# Tuning an antibody Fv against a bacterial DUF6881 protein

The target was a bacterial DUF6881 domain-containing protein: MRYLKTHWHHDHPDEPVLIYSEIDADRAETRKVEVYRDGRHDWADERESTGSTFLAEVDMPDDEEFAAIAADPEFSPEWIERAEFEQAWAKARER

The starting antibody Fv was: VH: QVQLVQSGAEVKKPGASVKVSCKAFGYTSTFDIVHWVRQAPGQGLEWVGWIVLILGSTNYAQKFQGRVTMTRDTSISTAYMELSRLRSDDTAVYYCARRHPPIRGSVIWGQGTMVTVSS VL: DIQMTQSPSSVSASVGDRVTIACRASESVVKALNWYQQRPGKAPQLLIYAASFLGSGVPSRFSGSGSGTDFTLTINSLQPEDFATYYCQQLQYRSTTFGGGTKLEIK

In silico complex, binder last:
């Protein structure tokens, strides 16, 4: 498992600004958290989702793709540890 | 607004290959996904595959595995689909559909390319 | 492969009617489901994404619902420009499929 945190830099009021992804060995996204400008958290896994969030239909980035994403000013990607992902996941599931 | 312009109609014989292009005009991202979708006359939409433009990773429908190749040239904002060993039942309009993954409602379609395969 | 079954295959209705179109998946797609409109001789256009969210510029008379395996597209107060064929599409990881389509004809 690898864990990706992506800041998405944009001015859209209704699109997420932070995206957390859990990525398996086949590069499938298996869990996702999207954090919106107003602080709303939506999430998805293989069984359920909230809001408009759903898991990627394409492969998640490898290290080479990560470097290309990091070079684009629209995004600020970061490989993170599981603990940071689990904090975002737990927060998204709180009510 | 992004517009997708596809290459012109093609007439091919069985056993030949065809390569369809899909060029984007306007603001684009190299992280976009291009789906290729075909539609035989009077029939529904059939997914052919996708390509992720940044490094060219692909996934093809099982039906087309071994006959289709999807590529891109990001320097000219163009995606390609090549279908080989053509048969008459490959006659269809071939569409490209481009989406920007962070924006889930961002799907734009090309005008379609008619490919006719006949003896 | 995940099979998508649309029903009905065609429907006739009058302007002002409410129309509902169904899409069923052979296994759960959660909410990774889009709806498209294709007018005769035109490319498809996005109507609904993530089962229930309107695409940009789509009139509010269109709505989508469902999750898992059963989904519906509803058109309230049908307009003449809604004469088209409607397709659902599921977008699971490395598994993308379309439904067979529903042709909407205006009486």
């Amino acid at each position: 498992m690898r864990y990706l945190k992506t800041h998405w830099h944009h001015d859209h009021p209704d699109e997420p600004v932070l995206i957390y992804s859990e990525i398996d060995a086949d590069r499938a996204e298996t869990r996702k958290v999207e954090v919106y400008r107003d602080g709303r958290h939506d999430w998805a896994d293989e069984r359920e989702s909230t809001g408009s969030t759903f898991l990627a239909e394409v492969d998640m980035p490898d290290d080479e793709e990560f470097a290309a994403i990091a070079a684009d000013p629209e995004f600020s990607p970061e490989w993170i540890e599981r603990a940071e992902f689990e904090q975002a996941w737990a927060k998204a599931r709180e009510r | 607004q992004v517009q997708l312009v596809q290459s012109g109609a093609e007439v091919k014989k069985p056993g030949a290959s065809v390569k369809v292009s899909c060029k984007a005009f306007g603001y684009t991202s190299t992280f976009d996904i291009v789906h290729w979708v075909r539609q035989a006359p009077g029939q529904g939409l059939e997914w052919v595959g996708w390509i992720v433009l940044i490094l060219g990773s692909t996934n093809y429908a099982q039906k087309f595995q071994g006959r289709v190749t999807m590529t891109r040239d990001t320097s000219i904002s163009t995606a390609y689909m090549e279908l080989s060993r053509l048969r008459s039942d490959d006659t269809a309009v071939y569409y490209c559909a481009r989406r920007h993954p962070p924006i889930r409602g961002s799907v734009i379609w090309g005008q379609g390319t008619m490919v006719t395969v006949s003896s | 492969d995940i099979q998508m079954t649309q029903s009905p295959s065609s429907v006739s209705a009058s302007v002002g009617d409410r129309v509902t179109i169904a899409c069923r998946a052979s296994e759960s797609v959660v909410k990774a489901l889009n709806w498209y409109q294709q007018r005769p001789g035109k490319a498809p256009q996005l109507l609904i994404y993530a089962a229930s969210f309107l695409g940009s510029g789509v009139p509010s008379r269109f709505s989508g619902s469902g999750s898992g395996t059963d989904f519906t597209l509803t058109i309230n107060s049908l307009q003449p420009e809604d004469f088209a064929t409607y397709y659902c599409q599921q977008l699971q990881y490395r598994s993308t499929t379309f439904g067979g389509g529903t042709k909407l004809e205006i009486k």

All structures and binding effects here are model predictions, and experiments might show something different.

1. The first mutant was L:Y93R (H: and L: mark the heavy and light chains, target residues have no prefix, and each chain is numbered sequentially). The tyrosine had hydrogen-bonded to D59 and the D26 backbone while resting against A28, V58 and D59. The mutant was a poorer predicted binder. Arginine only grazed A28 and E57, and two heavy-chain hydrogen bonds to E57 disappeared, losses that probably explained the decline.

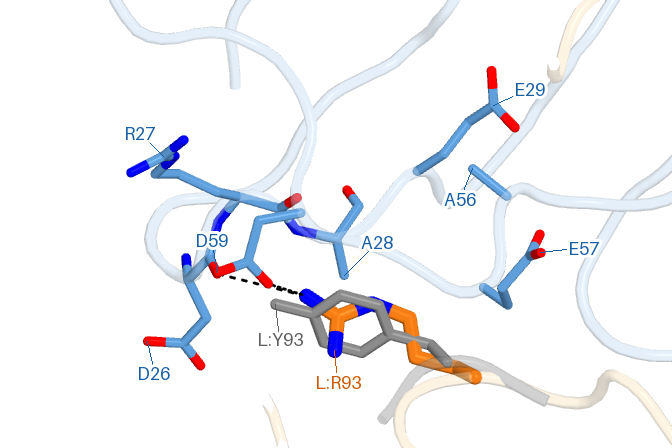
L:Y93R with target residues D26, A28, E57 and D59, showing the old side chain in gray, the new one in orange and the target in blue. Each close-up shows one of several predicted models, with close polar atoms joined by dashes; some don't hold up in repeat predictions, and the text doesn't count them.

2. L:Y93I replaced the same tyrosine, with its hydrogen bonds to D26 and D59. This substitution was predicted to be damaging. Isoleucine lay against A28, E57 and V58, but its side chain cannot hydrogen-bond, and packing alone apparently did not make up for the tyrosine.

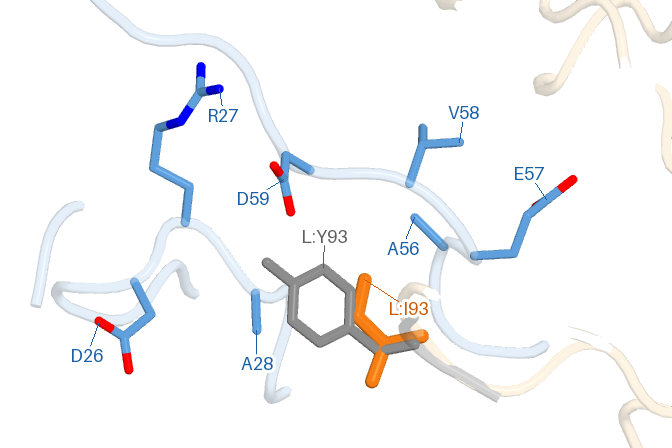
L:Y93I beside target residues D26, A28, V58 and D59.

3. L:F53L/L:Y93F/L:R94T altered that tyrosine and two other residues. L:F53 had covered G51 and S52, while L:R94 had formed a salt bridge with D59 and a backbone hydrogen bond with E57. The result was a far poorer predicted binder. It could not be placed reliably on the target, so its contacts were unknown. Removing both polar partners of D59 was one possible cause.

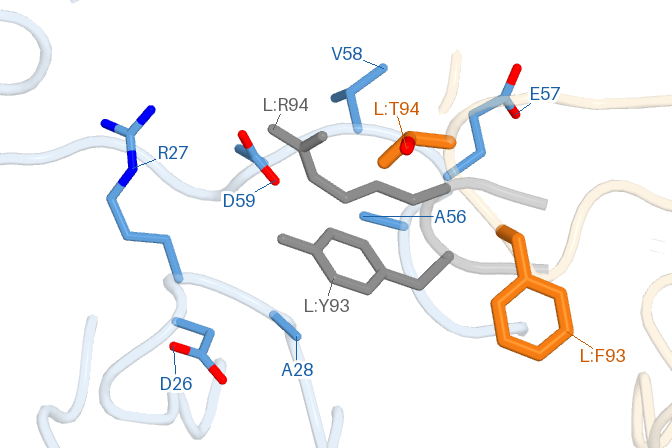
L:Y93F/L:R94T with target residues D26, E57 and D59.

4. Next came H:F31M/H:R104T/L:F53I. H:F31 had touched A68, I69, D72 and F75, H:R104 had paired with E34 and contacted S52 and F54, and L:F53 had met G51 and S52. The combination was predicted to be tolerated, with little net change, and was not kept. Methionine retained F75, isoleucine retained S52, and threonine held F54 and the S52 backbone. A new hydrogen bond from H:T30 to D72 may have offset some losses.

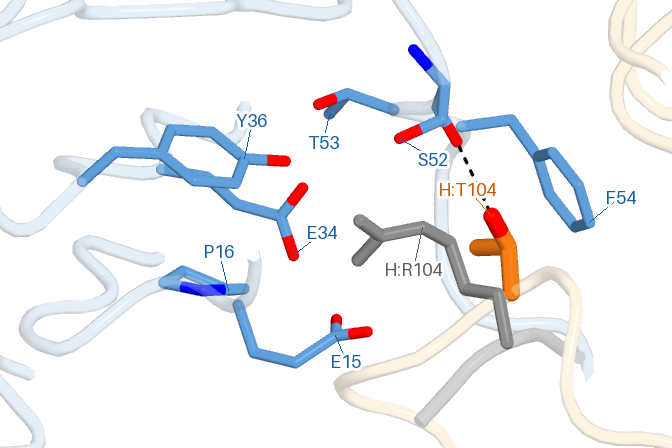
H:R104T near target residues E34, S52 and F54.

5. H:S57H changed a CDR-H2 serine that had only brushed E65. Predicted binding was about the same, and the starting Fv remained the best design so far. Histidine hydrogen-bonded to R27 and D59, but these bonds may have done little more than replace bonds to water.

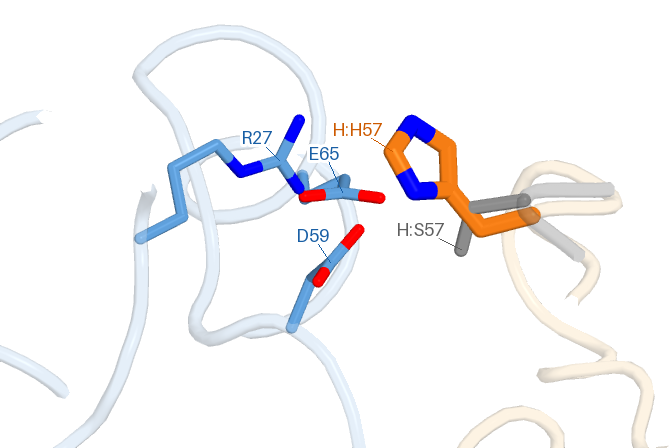
H:S57H with target residues R27, D59 and E65.

6. H:I103R/H:R104Y/L:Y93R spanned both CDR3 loops. H:I103 had leaned on W8, H12 and E15, H:R104 had bridged to E34, and L:Y93 had bonded to D26 and D59. This mutant was a better predicted binder and became the best design so far. H:R103 formed a salt bridge with E15. H:Y104 lay along S52, T53 and F54, hydrogen-bonding to K32, E34 and the F54 backbone. Unlike in the first mutant, L:R93 reached D59 and the D26 backbone. Since L:Y93R alone had hurt, the heavy-chain pair probably drove or enabled the gain.

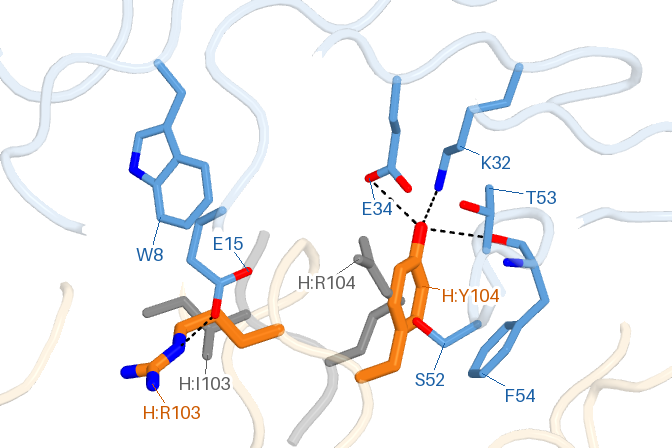
H:I103R/H:R104Y among target residues W8, E15, K32, E34 and F54.

7. H:R103Y/L:R93M/L:R94K replaced three arginines, the first paired with E15 and the other two with D59. Together the substitutions were predicted to be severely damaging. Tyrosine still touched W8 and E15, methionine only skimmed E57, and lysine kept the D59 salt bridge but lost the backbone bond to E57. Giving up several polar links to this acidic surface at once was the likely cost.

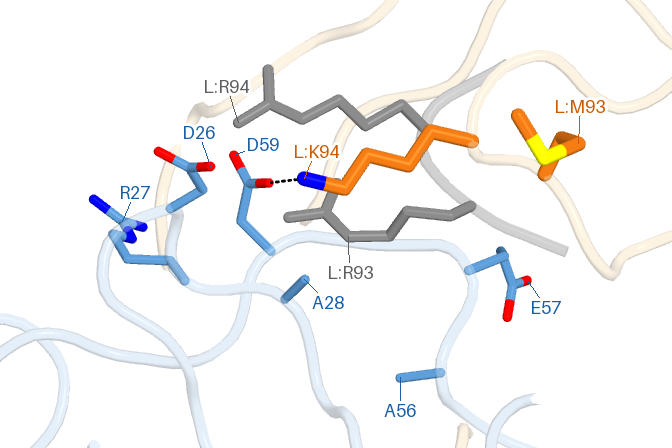
L:R93M/L:R94K beside target residues D26, E57 and D59.

8. In H:T30D/H:H100F/H:Y104I, all three outgoing residues had made hydrogen bonds: H:T30 to D72, H:H100 to E74, and H:Y104 to K32, E34 and the F54 backbone. A poorer predicted binder resulted. Aspartate found no stable contact, perhaps because D72 repelled it. Phenylalanine kept the packing against W8 and F75, and isoleucine touched only F54. The missing hydrogen bonds probably mattered, though their individual shares were unclear.

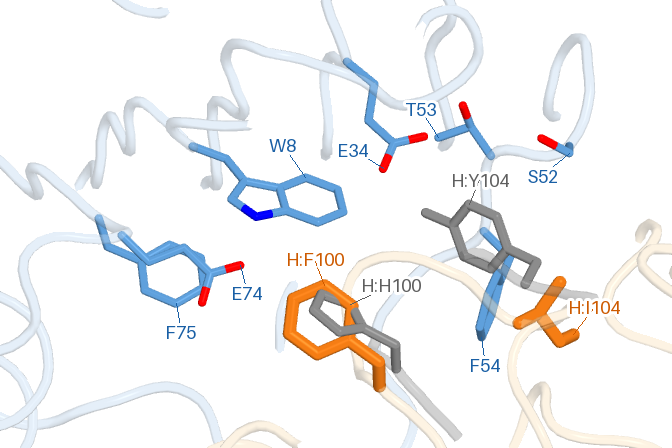
H:H100F/H:Y104I with target residues W8, E34, F54, E74 and F75.

9. H:S57T added a methyl group to the serine at the edge of E65. The substitution was predicted to be advantageous and was carried forward. Threonine also scarcely reached E65, so the contacts did not explain the improvement.

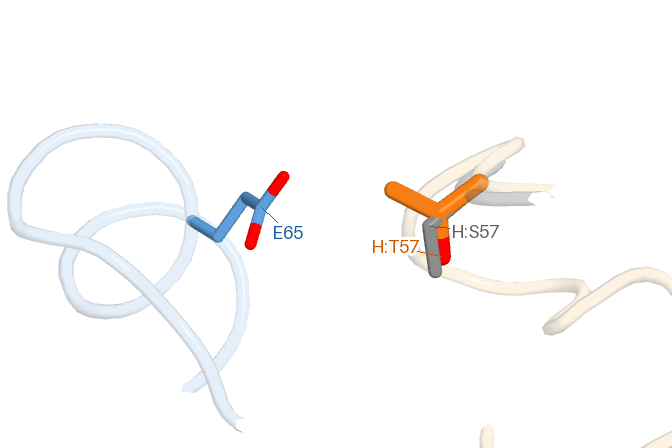
H:S57T next to target residue E65.

10. H:S29K/L:L91F changed a serine hydrogen-bonded to E74 and a leucine resting on F54. This mutant was a much poorer predicted binder than the best design so far. Lysine gained a salt bridge with E74, but nearby H:F31 lost contact with D72 and E74, and the new phenylalanine met E57 instead of F54. Either larger side chain may have disturbed the fit.

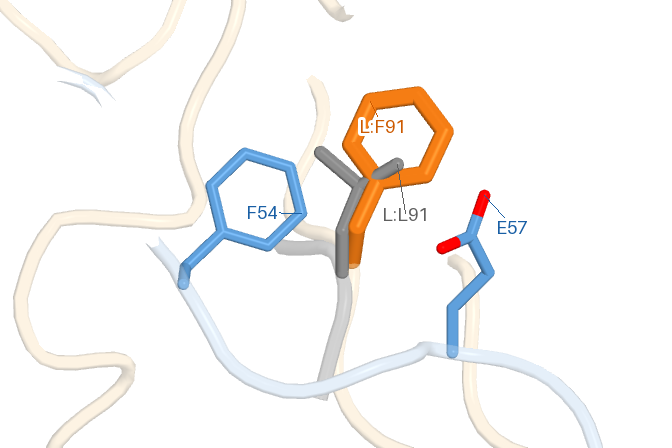
L:L91F with target residues F54 and E57.

11. H:P102V/H:R103I altered neighbors in CDR-H3. The proline had sat against W8, I19 and F75, while the arginine had touched W8 and H12 and paired with E15. The pair made a better predicted binder, which became the best design so far. Valine kept the proline's contacts and added P16, and the restored isoleucine lay against W8 and E15. Fuller coverage of this hydrophobic patch may have outweighed the lost salt bridge.

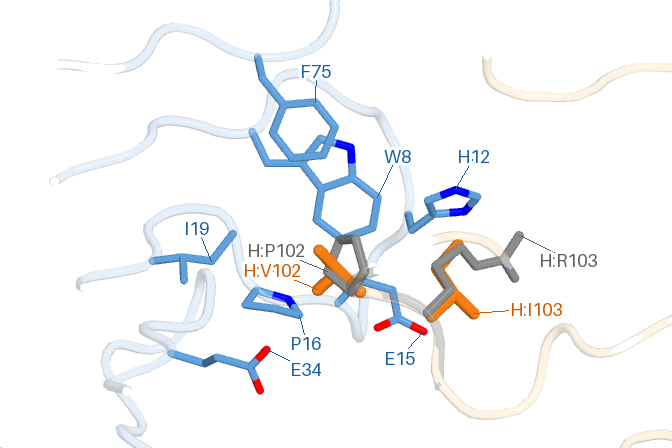
H:P102V/H:R103I among target residues W8, E15, P16, I19 and F75.

12. H:L55V/H:Y104N/L:R93K shortened three side chains. H:L55 had touched E65 and I69, H:Y104 had bonded to K32 and E34, and L:R93 had held D59 and the backbones of D26 and R27. The set was predicted to be tolerated, without a gain, and was not kept. Valine retained E65, asparagine contacted F54 and the S52 backbone, and lysine only grazed E57. New contacts from H:T57 to D59 and E65 may have compensated.

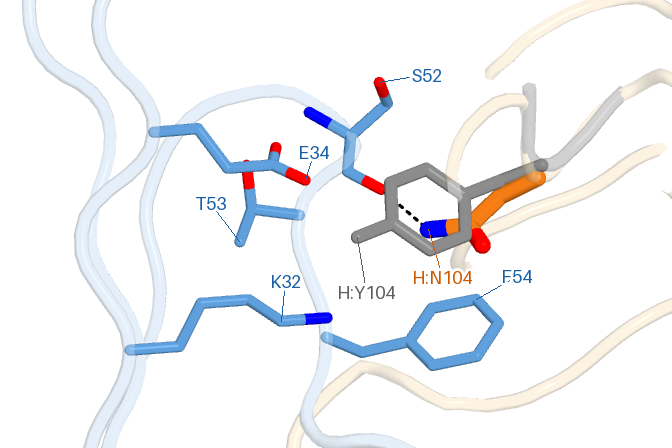
H:Y104N near target residues K32, E34, S52 and F54.

13. H:T30R/H:I103M/L:Q92K replaced a threonine bonded to D72, an isoleucine against W8 and E15, and a glutamine that hardly reached E57. The mutant was neither a better nor a poorer predicted binder and was set aside. Arginine formed a salt bridge with D72, methionine added H12, and lysine stayed peripheral. These looked like exchanges of comparable contacts.

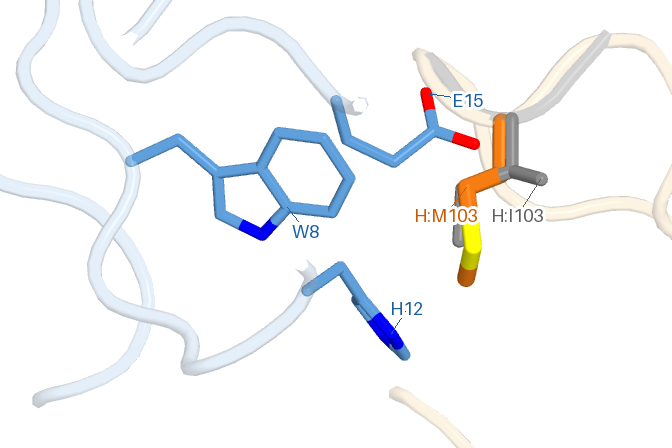
H:I103M with target residues W8, H12 and E15.

14. H:I103T/L:L91D/L:R93N changed the isoleucine on W8 and E15, the leucine on F54, and the arginine linked to D26, R27 and D59. The combination was predicted to be damaging. Threonine lost W8, asparagine had no lasting contact, and aspartate sat close to the similarly charged E57. H:Y104 also let go of E34 and S52. Repulsion and reduced packing probably both contributed.

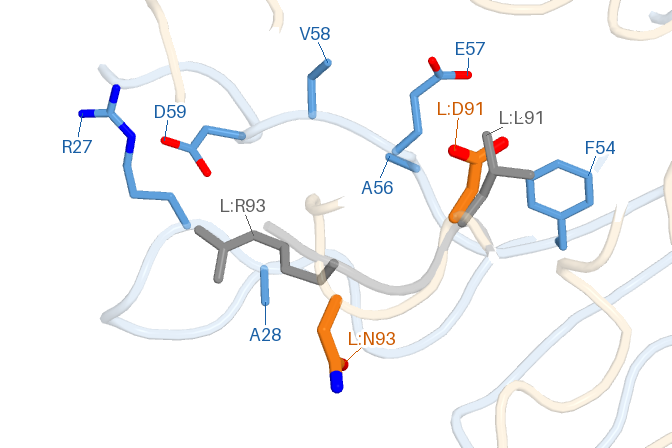
L:L91D/L:R93N beside target residues R27, F54, E57 and D59.

15. H:I103V/L:R93K made conservative changes to the isoleucine on W8 and E15 and the arginine paired with D59. They were predicted to be tolerated, leaving the best design so far in place. Valine kept both contacts, but lysine only brushed E57, and L:R94 lost its backbone bond to that residue. By this stage, the contacts of L:R93 seemed dispensable.

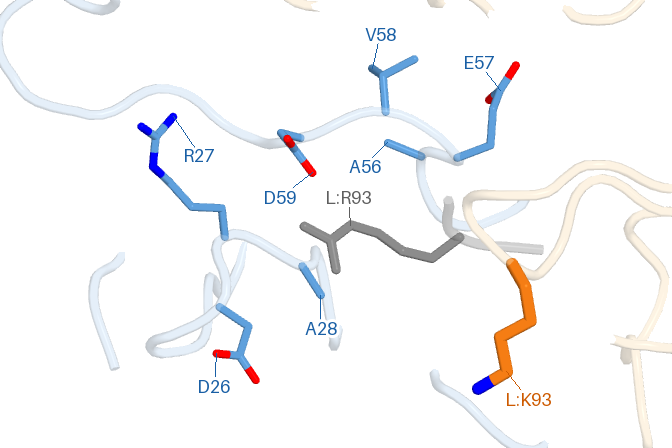
L:R93K with target residues D26, R27, E57 and D59.

The best design overall was mutant 11, a far better predicted binder than the starting Fv. It carried H:S57T/H:P102V/H:R104Y/L:Y93R, with H:I103 back as it began.

Its sequence was: VH: QVQLVQSGAEVKKPGASVKVSCKAFGYTSTFDIVHWVRQAPGQGLEWVGWIVLILGTTNYAQKFQGRVTMTRDTSISTAYMELSRLRSDDTAVYYCARRHPVIYGSVIWGQGTMVTVSS VL: DIQMTQSPSSVSASVGDRVTIACRASESVVKALNWYQQRPGKAPQLLIYAASFLGSGVPSRFSGSGSGTDFTLTINSLQPEDFATYYCQQLQRRSTTFGGGTKLEIK

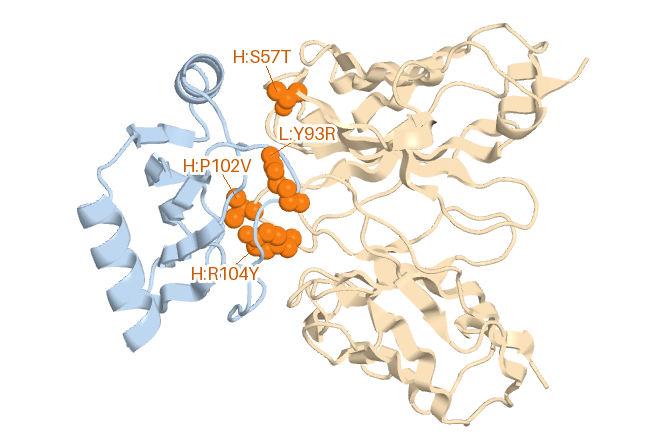
The final complex, with the target in pale blue, the binder in pale orange and side chains that differ from the start as orange spheres.

Against this target, the predictions favored hydrophobic packing surrounded by polar partners for acidic residues. In CDR-H3, that meant valine at H:102 against W8, P16, I19 and F75, with isoleucine, valine or methionine at H:103. Tyrosine at H:104 combined packing on F54 with hydrogen bonds to K32 and E34, although smaller polar residues were tolerated. Most of these preferences were inferred from combined substitutions. Threonine at H:57 helped on its own, for no clear structural reason.

In the favored design, H:H35 and H:R99 met E57, L:R93 and L:R94 met D59, and H:S29, H:T30 and H:H100 supplied hydrogen bonds to D72 or E74. The choice at L:93 depended on context: tyrosine was preferred at first, while arginine or lysine served later.

The predictions argued against changing L:93 and L:94 together or stripping several hydrogen bonds for nonpolar or acidic side chains. They also favored leaving leucine at L:91, since mutants with an aromatic or acidic residue there, close to E57, fared worse. An extra hydrogen bond or salt bridge was no guarantee of better predicted binding.